Student: What is the target, and how does the starting design sit on it?

Tutor: The target is a DUF1344 domain-containing protein from Sinorhizobium, or possibly one domain of it.

Target sequence: MSTFVKSTVLAVFIGFGAGAASAATVSGTIEHVYPRHHTIMLNDHLFRMSTRAFDSARMRRGEAVRVTYHWRHGHRWATEIRSV

The starting design, a 64-residue minibinder: SNLSDAEKERALEPLFRALARELAEGGRSPPTDPEKEYILKLAEEQGYDREKARKKLEEFFANQ

In silico complex, binder last:
């Protein structure tokens, strides 16, 4: 059964055996960048990411991006960030 | 170049609201000490006084 998406949000469920996690995708404009903690604010939410993902994305405030993330220990953990 | 105290305080609210939203989505309140420390580190990175930010964070969540 497909789930309707009515906004710029595209939810992609990626199922694995043990350790499966749901992923979601959102688009928005970067409101704040916190480089020492590899964190951005987008759509009034904080997205945390690895050092590698952060450095590779080269994000700036005001940039329009698409972020793929999943919940990790109660936080949004971004795994992919693409310019739009 | 220098923001007023009121302007600095208003710039902290987005961080506190973002934390509150994360907690609400997880069915949690109030924030744990590690969660508070994380938000204060972000505030400090943006140039806010850490202890003043801590006082404002505690006031924000005491009024939730």

All structures here are predictions, and every change in binding is a computer model's assessment of them rather than a measurement.

The binder uses two helices. On the first, Pro14, Leu15 and Ala18 cover the target's Tyr34, Met41 and Leu46, while Glu22 and Glu25 form salt bridges with its Arg48 and Arg76. On the second, Tyr38, Lys41, Leu42, Glu45 and Gln46 lie along the target's stretch from Val33 to Thr39.

Student: What happens in the first step, with Ala18Pro and Glu35Gly?

Tutor: Predicted affinity falls sharply, and no reliable binding position emerges. Ala18 rests against the target's Leu46, whereas Glu35 has no lasting contact. Both proline and glycine tend to destabilize helices, so either edit could be responsible.

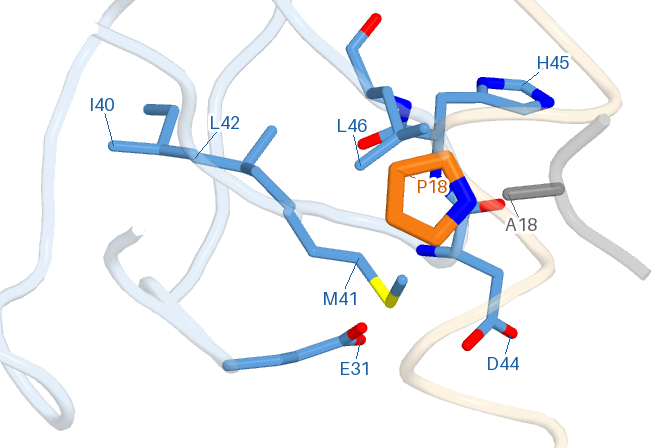
Ala18Pro laid onto the earlier pose near the target's Met41, His45 and Leu46, with the old side chain gray, the new one orange and target residues blue. These views use one predicted model apiece and draw its polar contacts as dashes; only those that persist from model to model count as bonds in the text.

Student: What about Lys41Gly, again from the starting design?

Tutor: This is a better predicted binder, and it becomes the running best. Lys41 leaned on the target's His37, which glycine only grazes. The binder's Tyr38 now meets His37, and Glu22 reaches the target's Trp71 and His75, though Pro14 loses Met41 and Leu15 loses Tyr34. Removing the long side chain may let the helices settle more favorably.

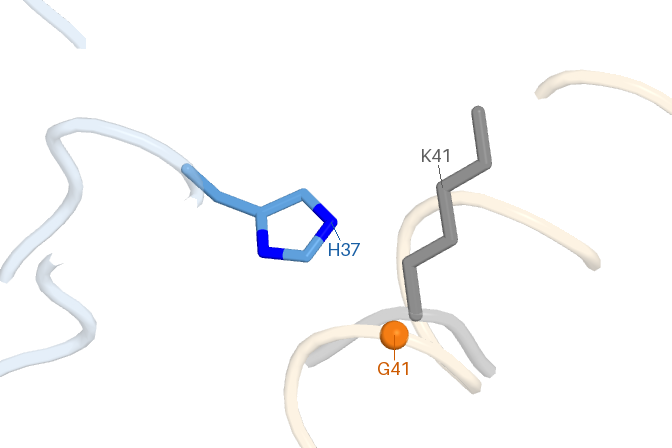
Lys41Gly beside the target's His37.

Student: And adding Glu25Asp with Glu45Leu?

Tutor: The predicted effect is strongly negative, with no dependable pose. Glu25 touches the target's Trp71 and pairs with Arg76, and the shorter aspartate may not reach. Glu45 hydrogen-bonds to the target's His37 and the backbone of Arg36, which a leucine side chain cannot do. The pair doesn't tell us which edit matters more.

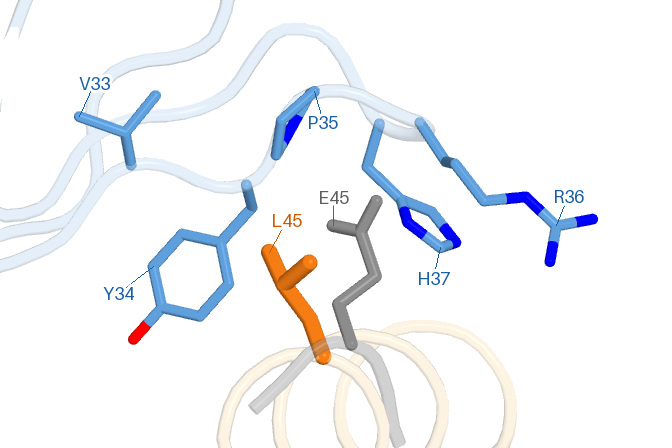
Glu45Leu laid onto the earlier pose by the target's Tyr34, Pro35, Arg36 and His37.

Student: How do Gly26Asn and Gln46Val fare?

Tutor: Predicted affinity rises, so both join Gly41 in the running best. Gly26 had no steady partner, but asparagine touches the target's loop at Gly74 and hydrogen-bonds to its backbone. Valine gives up Gln46's hydrogen bond to the backbone of the target's Val33 while staying against Tyr34. The binder's Leu15 also regains Tyr34, and Ala18 picks up Met41. The new polar contact or the nonpolar fit could explain the gain, and neither edit is tested alone.

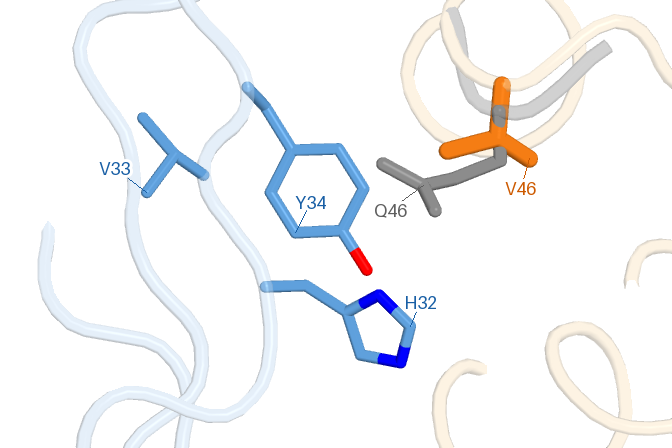
Gln46Val next to the target's His32, Val33 and Tyr34.

Student: What comes of Ala18Met with Ile39Val?

Tutor: They make a much poorer predicted binder, which can't be placed with confidence. Ala18 sits against the target's Met41 and Leu46, where methionine may be too long. Ile39 only brushes Leu46, but shortening it could disturb the binder's own packing, so the cause stays open.

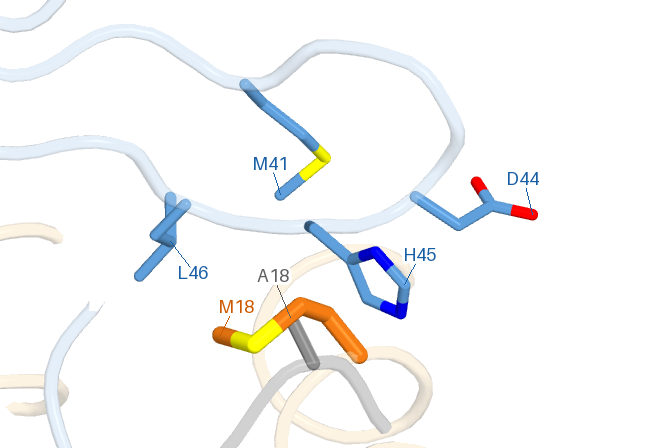
Ala18Met among the target's Met41, Asp44, His45 and Leu46.

Student: And Pro34Glu?

Tutor: Predicted affinity is essentially unchanged, and the running best stays. Neither side chain makes steady contact with the target, which probably explains the indifference.

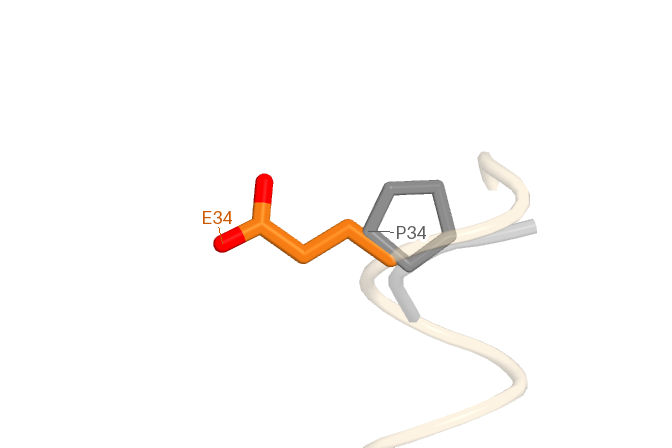
Pro34Glu, with no target residue close enough to draw.

Student: What if Gly41Lys is combined with Tyr48Phe?

Tutor: The predicted effect is negative. Lysine again leans on the target's His37, and the binder's Tyr38 loses that contact. Its Arg21 also leaves the target's His45 for a salt bridge with Asp44. Binder position 48, in a loop, has no steady target contact either way. This agrees with the earlier preference for glycine at 41, although Tyr48Phe could contribute.

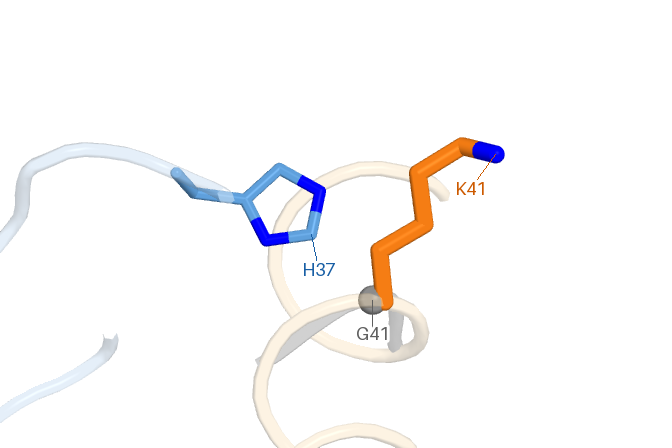
Gly41Lys beside the target's His37.

Student: What does Ala18Tyr do by itself?

Tutor: Predicted affinity drops a long way. Tyrosine keeps the target's Leu46 but trades Met41 for His45. The binder's Arg21 loses His45, and Glu22 loses Trp71 and its hydrogen bond to His75. New contacts, including a salt bridge from Glu22 to the target's Arg76, don't compensate. The ring seems too bulky for this spot and may shift the first helix.

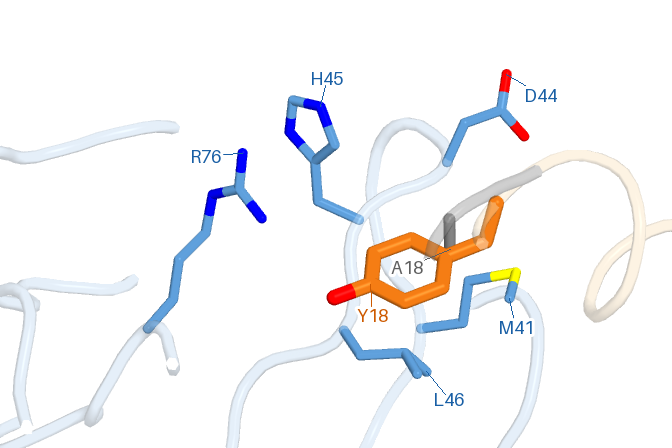
Ala18Tyr near the target's Met41, Asp44, His45, Leu46 and Arg76.

Student: How about Glu35Ile?

Tutor: The result is a far poorer predicted binder. In the running best, Glu35 just skims the target's His75, and isoleucine has no lasting contact. So small a change in contacts doesn't explain so large a loss.

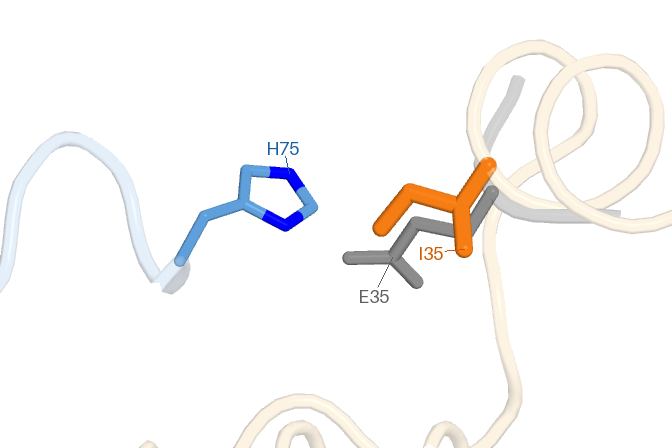
Glu35Ile near the target's His75.

Student: And Leu42Ser?

Tutor: The predicted effect is heavily negative, and the complex has no trustworthy arrangement. Leu42 nestles among the target's Tyr34, His37, Thr39 and Leu46. A small polar serine would presumably leave that partly hydrophobic hollow unfilled.

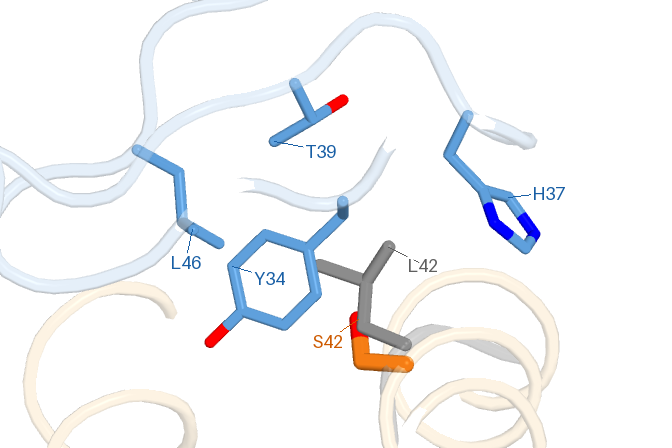
Leu42Ser laid onto the earlier pose among the target's Tyr34, His37, Thr39 and Leu46.

Student: What follows from Glu22Gln and Glu35Gln together?

Tutor: Predicted affinity falls. Gln22 stays against the target's Trp71 and His75, but its hydrogen bond moves from His75 to the backbone of Gly74, and the binder's Asn26 loses its hold there. Gln35 no longer grazes His75, while Tyr38 gains a hydrogen bond to the target's Arg48. Competition for Gly74 might be the cost, or the loss of negative charge near an arginine-rich surface; the two edits can't be separated.

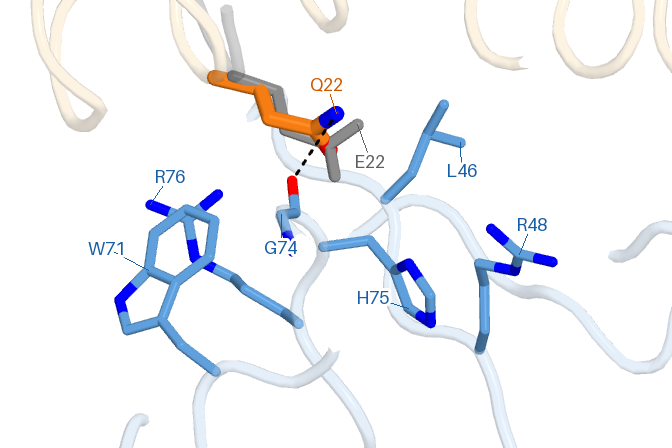
Glu22Gln near the target's Arg48, Trp71, Gly74, His75 and Arg76.

Student: What about Ala11Arg?

Tutor: The predicted effect is neutral, so it isn't kept. Arginine lies against the target's His32, which alanine hardly reached, but it also brings a positive charge near the target's Arg61. Added contact and repulsion may cancel. Meanwhile the target's Met41 exchanges the binder's Ala18 for Pro14.

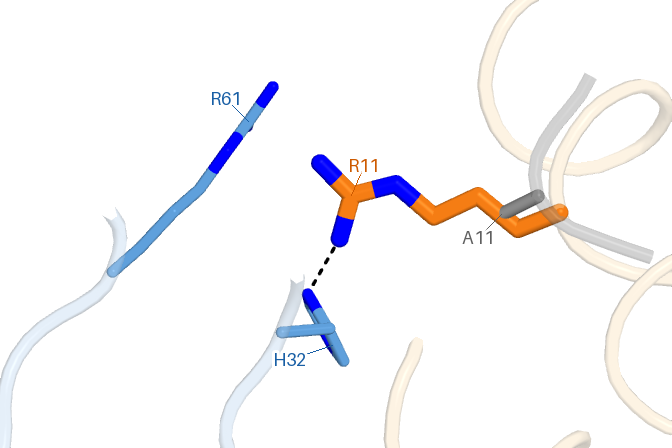
Ala11Arg by the target's His32 and Arg61.

Student: And Ala18Ile?

Tutor: It is a much poorer predicted binder. Isoleucine keeps the target's Met41 and Leu46 and adds Asp44 and His45, and the binder's Arg17 gains a salt bridge to Asp44. Yet Leu15 loses the target's Tyr34, Arg21 loses His45, and Glu22 loses Trp71. As with tyrosine, extra bulk seems to disturb the seating of the helix, so more contact at one position need not help.

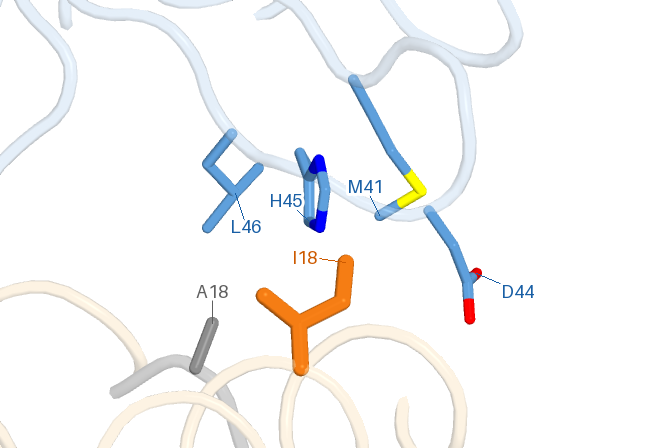
Ala18Ile against the target's Met41, Asp44, His45 and Leu46.

Student: How does Glu45Arg turn out?

Tutor: Predicted affinity falls steeply, and no convincing pose is found. Glu45 lies against the target's Tyr34, Pro35 and Arg36, where a short helix begins. Its carboxylate suits the exposed backbone NH groups typical of a helix start and also bonds to His37. Arginine reverses the charge and can't accept hydrogen bonds in the same way, which likely explains the loss.

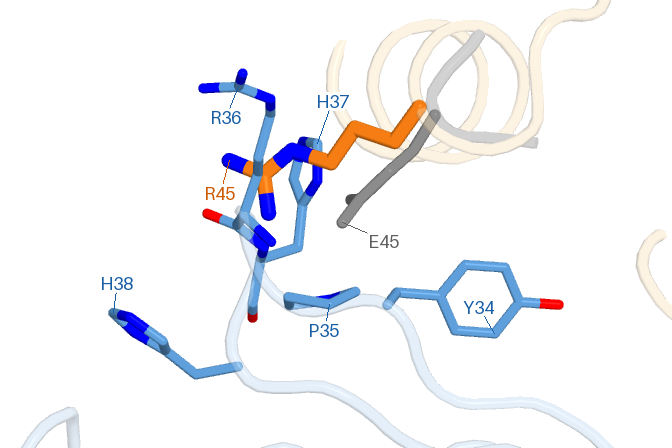
Glu45Arg laid onto the earlier pose by the target's Tyr34, Pro35, Arg36 and His37.

Student: What about Glu25Asn with Glu45Trp?

Tutor: Here the predicted effect is severely negative, and the binder's placement is uncertain. Asparagine can't form Glu25's salt bridge to the target's Arg76, and tryptophan replaces Glu45's hydrogen-bonding carboxylate with a large ring. Since Glu25 is only ever changed alongside Glu45, its own importance remains unclear.

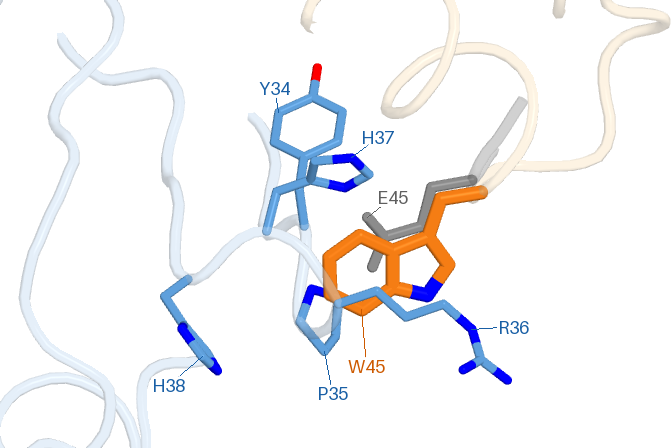
Glu45Trp laid onto the earlier pose by the target's Tyr34, Pro35, Arg36 and His37.

Student: And Leu42Phe?

Tutor: That gives a far poorer predicted binder. Phenylalanine still meets the target's Tyr34, His37 and Thr39, but not Leu46. On the other helix, Glu22 and Glu25 lose the target's Trp71, and Asn26 loses its bond to Gly74, although Val46 picks up the target's His32. The ring may tilt the binder. Together with serine, this suggests that the hollow needs the right shape as well as a nonpolar occupant.

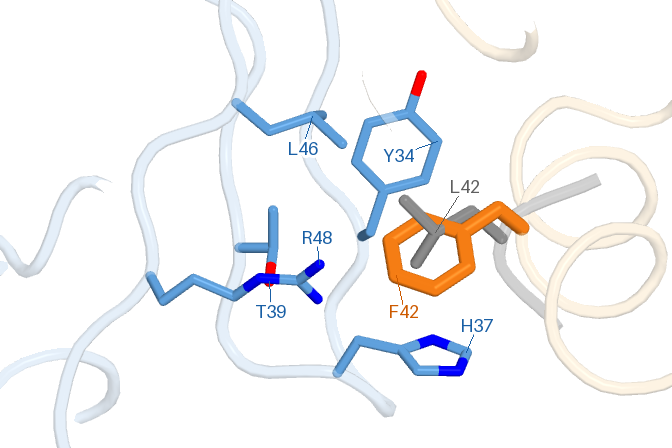
Leu42Phe among the target's Tyr34, His37, Thr39, Leu46 and Arg48.

Student: What does Leu40Ile change?

Tutor: Predicted affinity holds about level. Neither residue has a steady target contact. The binder's Glu45 gains a hydrogen bond to the backbone of the target's His37, without evident benefit, and leucine stays.

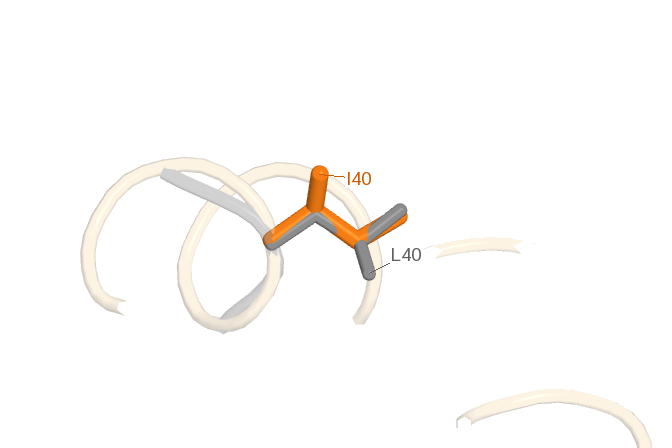
Leu40Ile, with no target residue near enough to show.

Student: How do Tyr38Glu and Leu42Trp do?

Tutor: Predicted affinity falls by a wide margin. Tyr38 touches the target's His37 and Arg48 and hydrogen-bonds to Thr39, and glutamate keeps none of this. Trp42 retains leucine's partners, reaches Arg48 and hydrogen-bonds to His37, while the binder's Ala18 loses Met41. Losing the tyrosine, crowding the hollow, or both could be responsible.

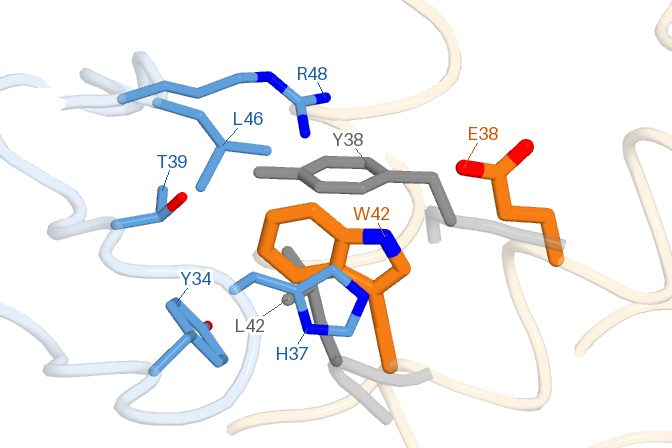
Tyr38Glu and Leu42Trp near the target's Tyr34, His37, Thr39, Leu46 and Arg48.

Student: And Arg21Ser?

Tutor: It is neither a better nor a poorer predicted binder to any clear degree, so the running best stands. Arg21 rests against the target's His45, which serine scarcely reaches. That contact apparently contributes little.

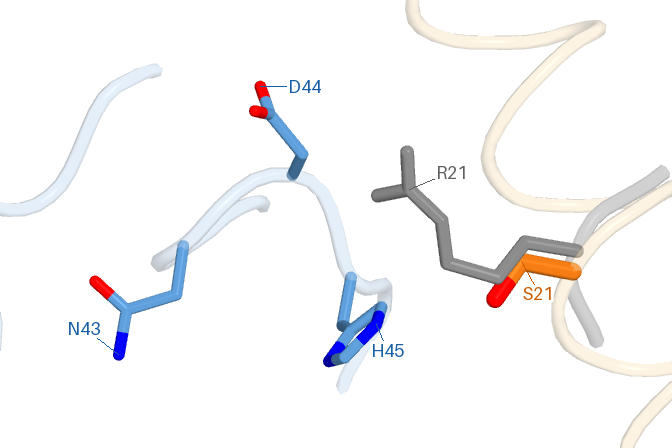
Arg21Ser near the target's Asn43, Asp44 and His45.

Student: Which design comes out best overall?

Tutor: The one carrying Gly26Asn, Lys41Gly and Gln46Val. It is a far better predicted binder than the starting design, and its interface is modelled with confidence.

Final sequence: SNLSDAEKERALEPLFRALARELAENGRSPPTDPEKEYILGLAEEVGYDREKARKKLEEFFANQ

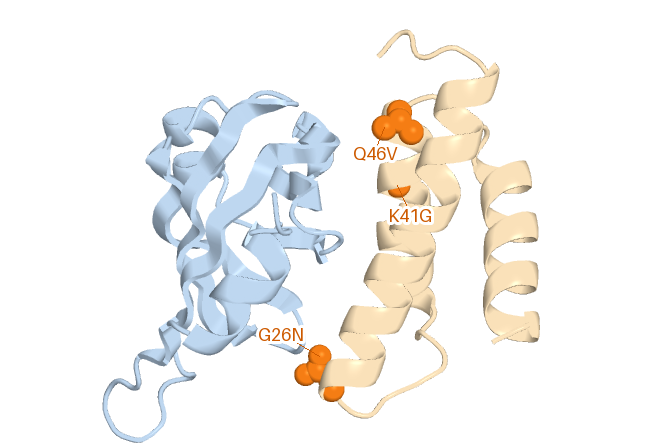
The final complex, with the target pale blue, the binder pale orange and side chains that differ from the start as orange spheres.

Student: So what does this target want from a binder?

Tutor: The predictions favor a close nonpolar fit over the target's Tyr34, Met41 and Leu46, with polar contacts on either side. The clearest preferences are a small alanine at binder position 18, leucine at 42, glutamate at 45 facing the target's Arg36 and His37, and glycine over lysine at 41. They also favor Glu35 over isoleucine, for reasons the contacts don't reveal.

Other choices rest on paired edits or on the modelled pose alone. These are Leu15 and Val46 against the target's Tyr34, Tyr38 bonding to Thr39, Glu22 and Glu25 near Trp71, His75 and Arg76, and Asn26 at the Gly74 backbone. Binder positions 11, 21, 34 and 40 tolerate the substitutions tried.

What the predictions argue against is bulk at 18, a small polar or aromatic residue at 42, and giving up the carboxylate at 45, even when a replacement brings new contacts.